# Substitutions in a nanobody interface against ClpS

The target was the ATP-dependent Clp protease adapter protein ClpS from *Rhizobium*.

Target sequence: MGSKDGALKPKTATKPRLKRPRLYKVILVNDDYTPREFVILVLRAVFRMSEETGYRVMMTAHKLGTCVVVVCARDIAETKASEATDLAKDAGFPLMFTTEPEE

Starting nanobody, numbered sequentially along the chain: QVQLQESGGGLVQPGGSLRLSCAASGRNIGFYSMGWFRQAPGKGREFVASIDFLGSKTDYTDSVKGRFTISRDNAKNTMYLQMNNLKPEDTATYYCARLRYRGGRLILGNADHWGQGTQVTVSS

Modelled complex:
């Protein structure tokens, strides 16, 4: 966006070269109350992980505090994070998935 | 988001058996711990049995231990209560419900999404 008036074309040095939408990470956040088996269940149901992959992701979050679950378009990332977090909320667990830009 | 419907009740003689079903629609019950409750005429609703979301931990009220078995089939989105050696005091409307956790503990007092109930009558 060059001009504040919108009608004029200021000669600005460089435009960003954006050829595709910015991607977003979905991040599993570790907590001390949600059973491991429930975390894996959500990873399988919402993110289509195998049980083995879900276990590795859950264990990574357990050890490091967080784990990236998937990287995708913003709208998809936000929808899946909300869906997964809502499943946990409905069951009474504090399990949370967040989103943040990749890069 | 989950709707529950009980079935399988009926009239049975003492010593008989019935199997109750709790069919869910909407979200899969595999995300929830589930329970059976009953209400006799003139009494409050009382806990009968519970099963955790894994199916690995069950609990029963004392008067039904050894006679009733709770189970679940998450692939069919259904929970069951097998009732054997039925007695007249088991006569009640039976309800299924979703149970919720708080602070890592399963809390029976927060049951919700009640079905409409199925009548079990045990009489000669």
């Amino acid at each position: 966006m060059g001009s504040k008036d919108g009608a004029l074309k200021p000669k600005t040095a460089t435009k960003p070269r954006l050829k595709r939408p910015r991607l977003y990470k979905v991040i599993l956040v570790n907590d001390d109350y949600t059973p491991r088996e429930f975390v894996i269940l959500v990873l399988r149901a919402v993110f289509r992980m195998s049980e083995e992959t879900g276990y590795r992701v859950m264990m990574t979050a357990h050890k490091l505090g967080t784990c990236v679950v998937v990287v995708c378009a913003r709208d998809i990332a936000e929808t899946k994070a909300s869906e997964a977090t809502d499943l946990a909320k409905d069951a009474g667990f504090p399990l949370m998935f967040t989103t943040e830009p990749e890069e | 988001q989950v709707q529950l419907q009980e079935s399988g009740g009926g009239l049975v003689q003492p010593g008989g058996s019935l199997r109750l079903s709790c069919a869910a629609s909407g979200r899969n019950i595999g995300f929830y711990s589930m329970g059976w409750f009953r209400q006799a005429p003139g009494k409050g609703r009382e806990f009968v049995a519970s099963i955790d979301f894994l199916g690995s931990k069950t609990d029963y009220t004392d008067s039904v231990k050894g006679r009733f078995t709770i189970s679940r089939d998450n692939a069919k989105n259904t929970m069951y209560l097998q009732m054997n050696n039925l007695k007249p005091e088991d006569t009640a409307t039976y309800y299924c419900a979703r149970l919720r956790y708080r602070g890592g503990r399963l809390i029976l007092g927060n049951a919700d999404h009640w079905g409409q109930g199925t009548q079990v009558t045990v009489s000669s």

Structures and effects alike were computed with a structure prediction model, the effects being judged from the modelled interface, and none has been confirmed by experiment.

## 1. Phe53→Trp + Tyr101→Phe

In the starting design, Phe53 in CDR2 lay against Pro35, Glu37 and Phe38 of the target. Tyr101 in CDR3 sat beside target Phe93, and its backbone hydrogen-bonded to the backbone of target Ala91. The first step enlarged one aromatic residue and removed the hydroxyl from the other. The pair was predicted to be strongly deleterious, and the starting design remained the running best. The model did not place the variant reliably, so its contacts could not be read. Tryptophan may have been too bulky for the site of Phe53, but the two substitutions were not separated.

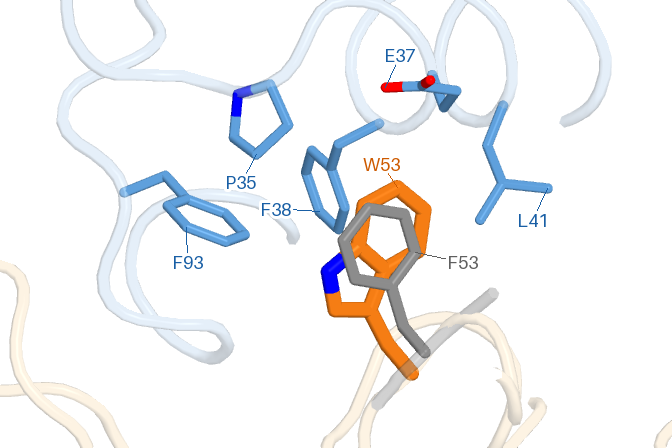
Phe53→Trp, with the old side chain in gray, the new one in orange and target residues Pro35, Glu37, Phe38, Leu41 and Phe93 in blue. In every panel, a dashed line is a polar contact in that particular model; the text counts only contacts that most of the models share.

## 2. Tyr32→Phe + Arg98→His

Tyr32 in CDR1 rested on target residues Asp90 and Ala91, while Arg98 in CDR3 only grazed Asp90. The step took a hydroxyl from the first and replaced the long, charged side chain of the second with a shorter ring. A strongly deleterious effect was predicted, and the running best did not change. No dependable placement emerged, so the contacts offer no explanation. Weaker charge complementarity with Asp90 is one possible reason.

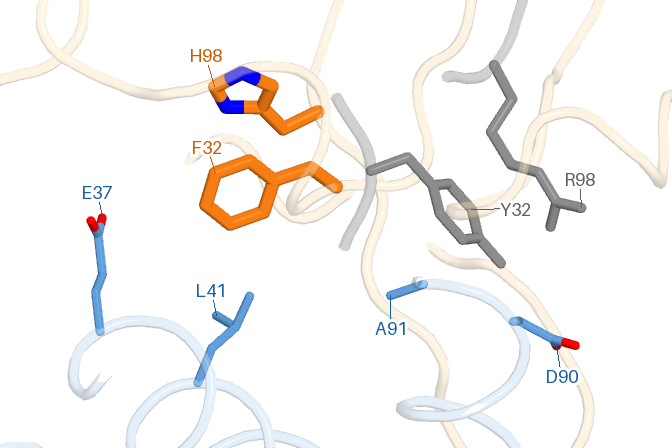
Tyr32→Phe and Arg98→His, with target residues Glu37, Leu41, Asp90 and Ala91.

## 3. Phe31→Leu

Phe31 in CDR1 was surrounded by nonpolar target side chains: Phe38, Leu41, Val42, Ala45 and Leu87. Leucine kept the nonpolar character but gave up the aromatic ring. This single substitution was predicted to be deleterious, and the running best stood. The variant's position at the interface was uncertain. The likely reason is that leucine, being smaller and not aromatic, filled this greasy site less well than phenylalanine.

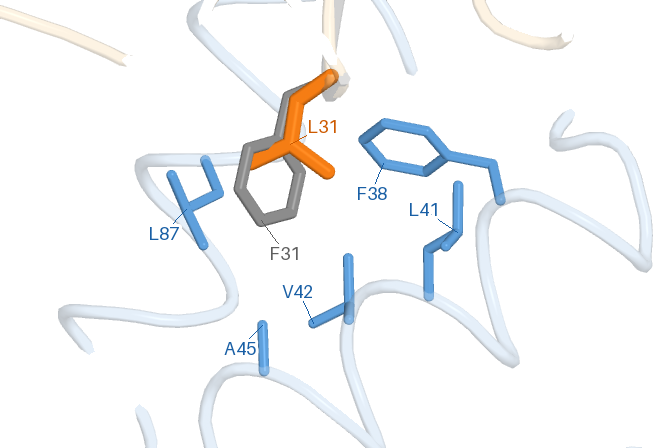
Phe31→Leu, with target residues Phe38, Leu41, Val42, Ala45 and Leu87.

## 4. Ser33→Ala + Gly103→Arg

Ser33 in CDR1 had no lasting contact with the target, and Gly103 in CDR3 came only marginally close to target Tyr33. The step removed a small polar group at one position and introduced a long, charged side chain at the other. The combination was predicted to be strongly beneficial and became the new running best. Arg103 now lay against target Tyr33, and binder Tyr101 gained a contact with target Gly92. Ala33 still touched nothing on the target. The extra reach of arginine probably helped, although the contribution of Ser33→Ala remained unisolated.

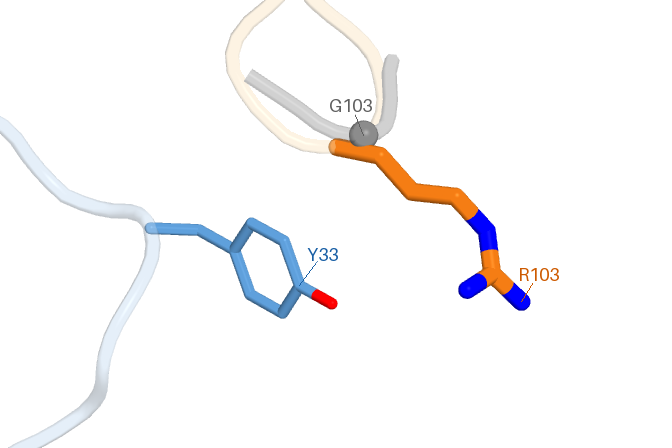
Gly103→Arg, with target residue Tyr33.

## 5. Met34→Leu + Leu54→Ser

Met34 in CDR1 made no steady contact with the target, whereas Leu54 in CDR2 leaned on target Glu37. One nonpolar residue was exchanged for another, and a second was replaced by a small polar one. The predicted effect was neutral, so the substitutions were not carried forward. Ser54 kept only a marginal contact with Glu37, and Tyr32 lost its contact with target Ala91. The nonpolar side chain at position 54 may therefore have contributed little beside the charged Glu37.

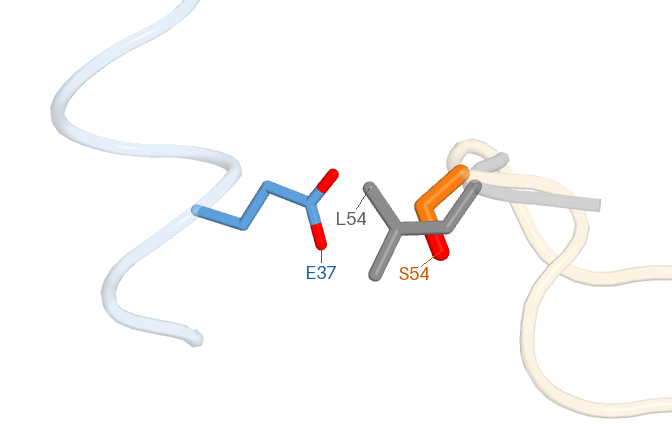
Leu54→Ser, with target residue Glu37.

## 6. Arg98→Asn + Gly104→Arg

Arg98 remained at the edge of target Asp90, and Gly104 in CDR3 was marginally close to target Tyr33. The step removed a positive charge at position 98 and added one at position 104, next to the existing Arg103. It was predicted to be deleterious, leaving the running best in place. The new Arg104 did form contacts: its side chain hydrogen-bonded to the backbone of target Asp32 and lay against target Tyr33. Asn98 lost touch with the target, however, and Arg100 no longer hydrogen-bonded to the backbone of Lys89. The added contacts evidently did not compensate, though which substitution was responsible is unknown.

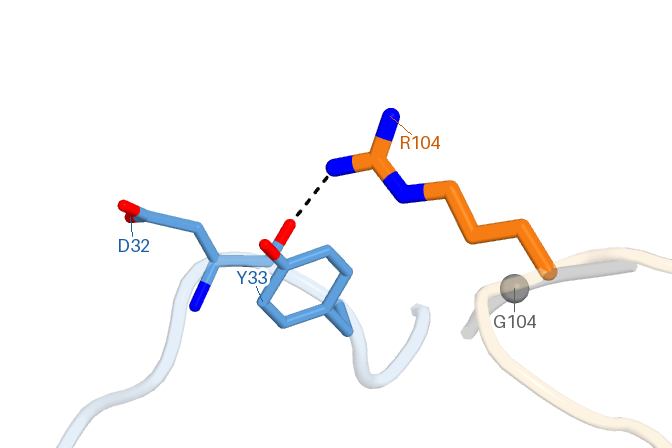
Gly104→Arg, with target residues Asp32 and Tyr33.

## 7. Met34→Leu

This step tested the CDR1 substitution from step 5 on its own. Met34 had no steady contact with the target. Alone, too, the change was predicted to be neutral, and the running best kept its methionine. Leu34 also stayed clear of the target, while Tyr32 lost its contact with Ala91 and Tyr101 lost its contact with Gly92. The similar nonpolar character of methionine and leucine is consistent with the small effect.

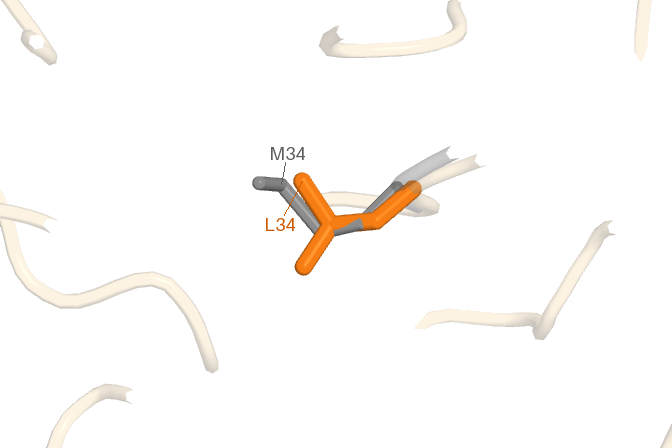
Met34→Leu, with no target residue close enough to be drawn.

## 8. Phe31→Trp + Phe53→Leu

Phe31 occupied the nonpolar site formed by target Phe38, Leu41, Val42, Ala45 and Leu87, and Phe53 lay against Pro35, Glu37 and Phe38. The step enlarged the first aromatic side chain and replaced the second with a smaller aliphatic one. The model predicted this pair to be strongly deleterious, so neither substitution was retained. The variant had no reliable placement. A poorer match in size at one or both sites is plausible, but the pair does not show which mattered more.

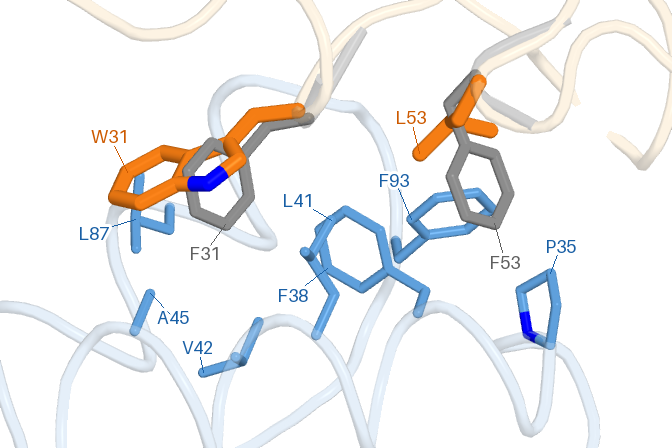
Phe31→Trp and Phe53→Leu, laid onto the earlier design's pose, with target residues Pro35, Phe38, Leu41, Val42, Ala45, Leu87 and Phe93.

## 9. Tyr32→Phe + Tyr101→Ile

Tyr32 touched target Asp90 and Ala91. Tyr101 touched Gly92 and Phe93, and its backbone hydrogen-bonded to that of Ala91. The step removed a hydroxyl at position 32 and an entire aromatic ring at position 101. Together the changes were predicted to be deleterious, and the running best persisted. Phe32 kept both earlier contacts and added Leu87, but Ile101 retained only a slight contact with Gly92. Arg100 gained Gly92, while Arg103 lost Tyr33. The losses around Tyr101 offer a likely reason, though not a proven one, since both residues changed.

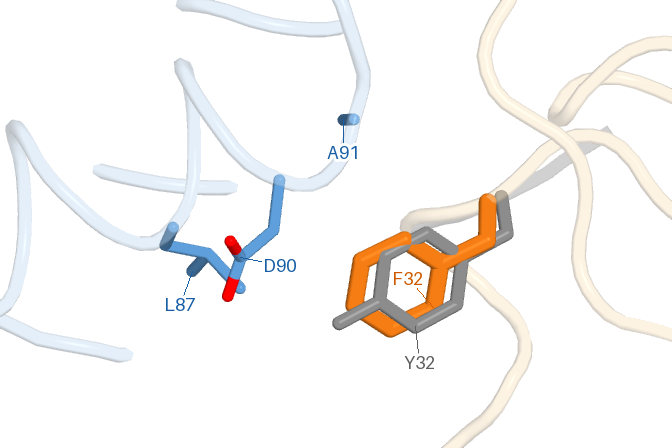
Tyr32→Phe, with target residues Leu87, Asp90 and Ala91.

## 10. Phe31→Val

Phe31 still contacted target Phe38, Leu41, Val42, Ala45 and Leu87. Valine preserved the nonpolar character in a much smaller side chain. The substitution was predicted to be strongly deleterious and was not carried forward. Val31 reached Phe38, Leu41 and Leu87 but no longer Val42 or Ala45. Arg100 also lost its hydrogen bonds to the backbone of Lys89 and Asp90. Valine was probably too small to fill the site.

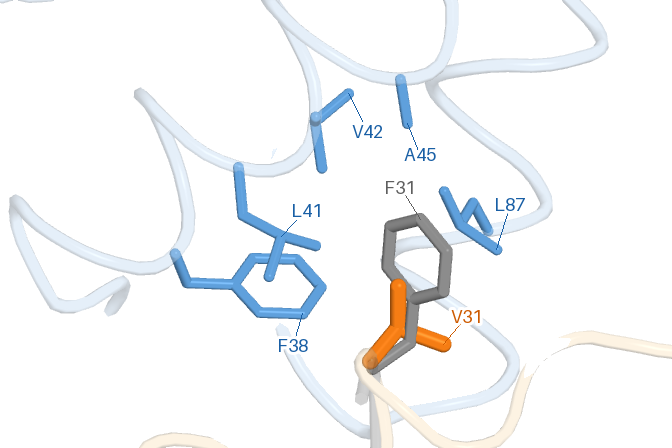
Phe31→Val, with target residues Phe38, Leu41, Val42, Ala45 and Leu87.

## 11. Tyr32→Met + Arg98→Ser

Tyr32 lay on target Asp90 and Ala91, with Arg98 marginally near Asp90. The step replaced an aromatic residue with a flexible nonpolar one and a long, charged residue with a small polar one. It was predicted to be beneficial, and both substitutions entered the running best. Neither Met32 nor Ser98 held a steady contact with the target, and Tyr101 lost Gly92, but Arg27 gained a contact with Asp90. That gain between opposite charges may have helped. The contacts otherwise explain little, and the two substitutions cannot be credited separately.

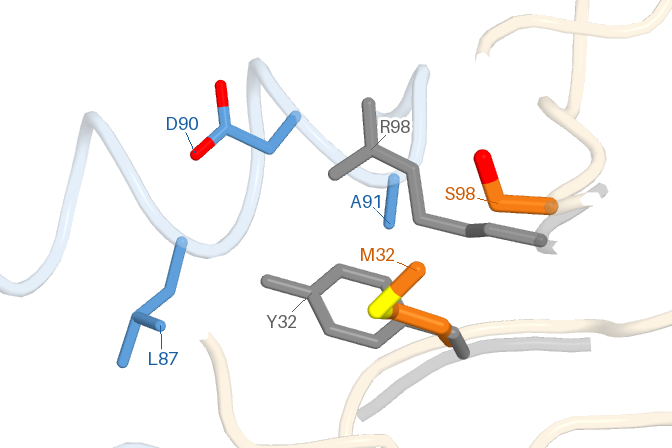
Tyr32→Met and Arg98→Ser, with target residues Leu87, Asp90 and Ala91.

## 12. Phe31→Trp + Gly104→Trp

Phe31 kept its five nonpolar neighbours on the target, and Gly104 remained marginally close to target Tyr33. This step placed a large aromatic side chain at each position. The prediction was strongly deleterious, and the running best was unaffected. No trustworthy placement was available for either tryptophan. Excess bulk is a reasonable inference, but its source could have been position 31, position 104 or both.

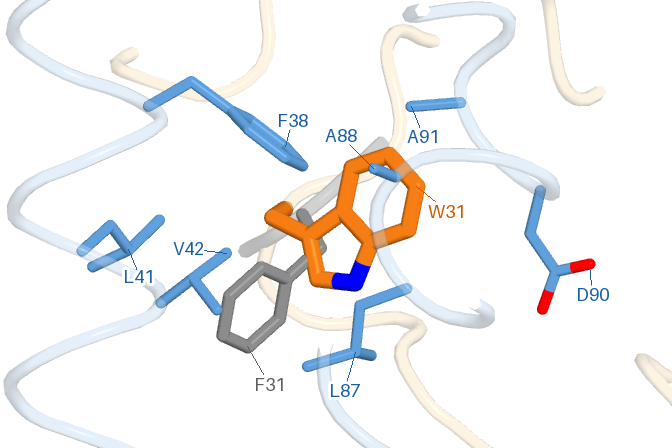
Phe31→Trp, laid onto the earlier design's pose, with target residues Phe38, Leu41, Val42, Leu87, Ala88, Asp90 and Ala91.

## 13. Arg100→Thr

The side chain of Arg100 in CDR3 hydrogen-bonded to the backbone of target Lys89 and Asp90. Threonine was much shorter and uncharged. Its predicted effect was neutral, and the running best retained arginine. Thr100 gave up both hydrogen bonds but rested against Ala91. This new contact may have offset part of the loss, suggesting that the arginine was not essential in this context.

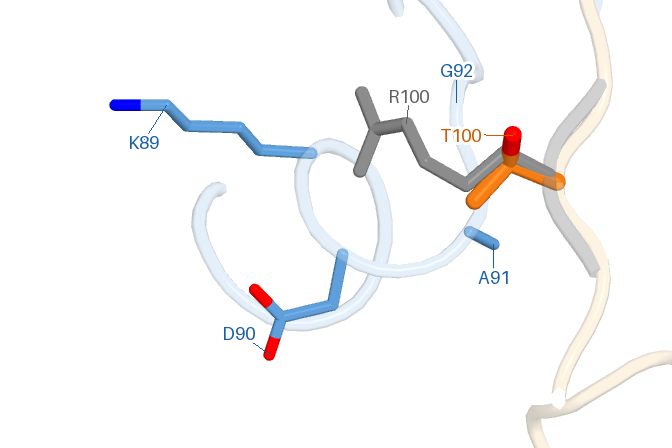
Arg100→Thr, with target residues Lys89, Asp90, Ala91 and Gly92.

## 14. Phe31→Tyr + Leu54→Phe

Phe31 filled the nonpolar site on the target, and Leu54 touched Glu37. The step added a hydroxyl to the first residue and an aromatic ring at the second position. The pair was predicted to be strongly deleterious, so the running best stayed as it was. Tyr31 kept Phe38, Leu41, Ala45 and Leu87 but lost Val42, while Phe54 still touched Glu37. A polar hydroxyl in nonpolar surroundings is a likely cost, although Phe54 may also have contributed.

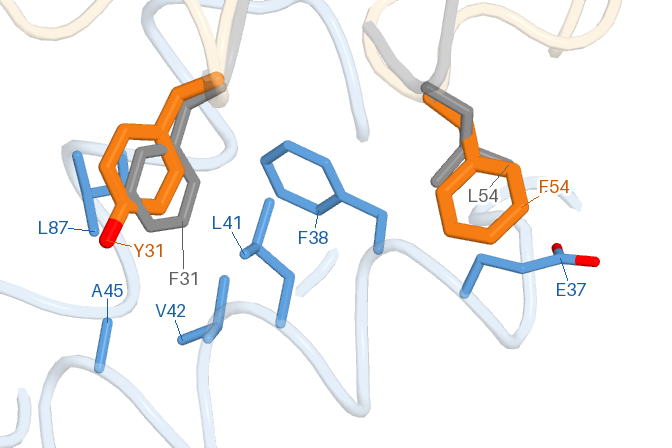
Phe31→Tyr and Leu54→Phe, with target residues Glu37, Phe38, Leu41, Val42, Ala45 and Leu87.

## 15. Leu99→Tyr

Leu99 in CDR3 had only a slight contact with target Ala91. Tyrosine brought a larger, aromatic and partly polar side chain. Its effect was predicted to be deleterious, and leucine remained in the running best. Tyr99 touched Ala91 no more firmly. Arg100 gained Gly92 but lost its hydrogen bond to the backbone of Asp90. The larger side chain may have disturbed its surroundings.

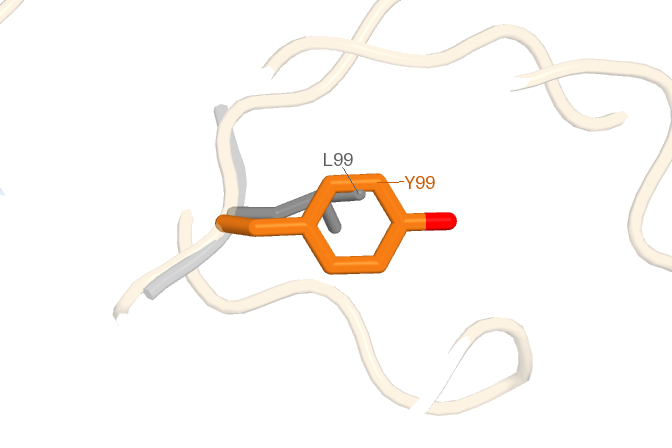
Leu99→Tyr, with no target residue close enough to be drawn.

## 16. Met34→Leu

The substitution from step 7 was repeated, now in a binder carrying Met32 and Ser98. Met34 again had no steady contact with the target. This time the change was predicted to be beneficial, and Leu34 joined the running best. No target contact was gained or lost, so the contacts do not explain the result. The different outcome suggests a dependence on the rest of the binder.

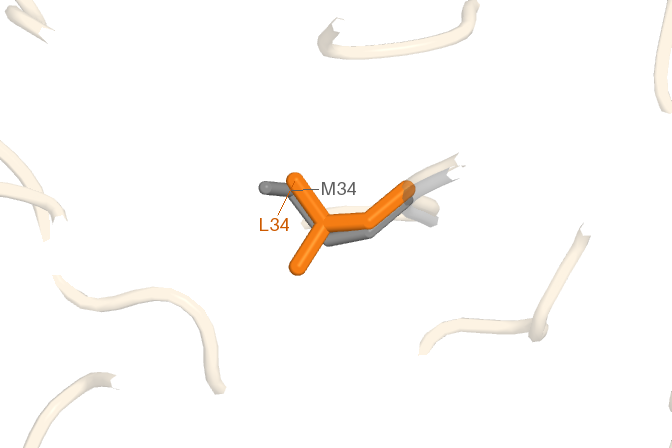
Met34→Leu, with no target residue close enough to be drawn.

## 17. Leu34→Met + Arg103→Gly

Leu34 did not touch the target, while Arg103 lay against target Tyr33. The step restored the starting residue at both positions. It was predicted to be deleterious, and the running best kept leucine and arginine. Gly103 was left with a marginal contact with Tyr33, and Met34 had none. Loss of the long arginine side chain is a plausible reason, but the reversal at position 34 may have added to the effect.

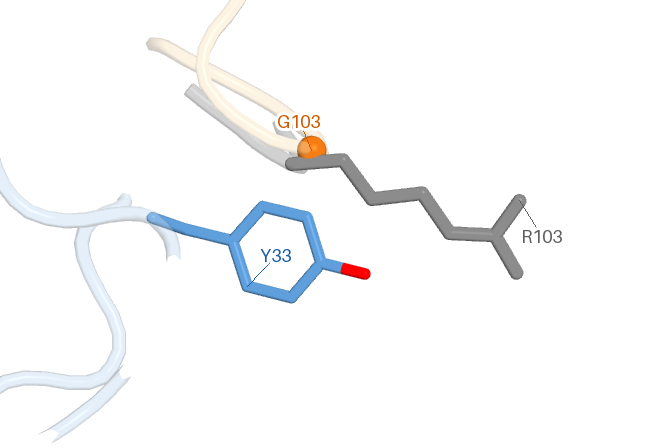
Arg103→Gly, with target residue Tyr33.

## The final design

The overall best was the design reached in step 16, carrying Tyr32→Met, Ser33→Ala, Met34→Leu, Arg98→Ser and Gly103→Arg. Together these were predicted to be strongly beneficial relative to the start.

Final nanobody sequence: QVQLQESGGGLVQPGGSLRLSCAASGRNIGFMALGWFRQAPGKGREFVASIDFLGSKTDYTDSVKGRFTISRDNAKNTMYLQMNNLKPEDTATYYCASLRYRRGRLILGNADHWGQGTQVTVSS

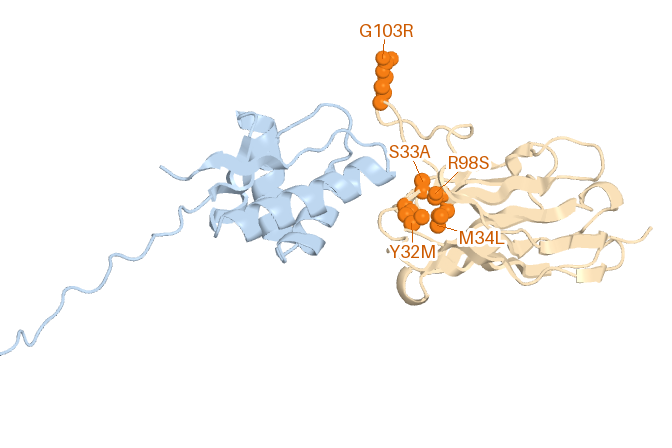
The whole final complex, with the target in pale blue, the binder in pale orange and the side chains that differ from the start as orange spheres.

## What this target wants from a binder

The predictions favored a phenylalanine at binder position 31, set among target Phe38, Leu41, Val42, Ala45 and Leu87. Leucine and valine were unfavorable there on their own, and tryptophan and tyrosine were unfavorable in pairs. The site thus appeared to want an aromatic, wholly nonpolar side chain of intermediate size.

Phe53, against Pro35, Glu37 and Phe38, and Tyr101, near Ala91 and Phe93, also seemed worth keeping. Every variant tested at either position was unfavorable, but always alongside another substitution. At position 103, the predictions favored a long, positively charged side chain that could reach target Tyr33, again on evidence from pairs. Adding bulk at neighbouring position 104 was best avoided, with the same reservation, and leucine was preferred to tyrosine at position 99.

Other positions were more forgiving. Arg100 could become threonine with little predicted change, and serine at position 54 was tolerated. Methionine at position 32 and serine at position 98 were favorable together, despite losing direct contacts. Leucine at position 34 was neutral or favorable depending on the surrounding sequence. Overall, the predictions favored preserving the aromatic anchors and adding reach towards Tyr33, while judging each substitution by more than its number of contacts.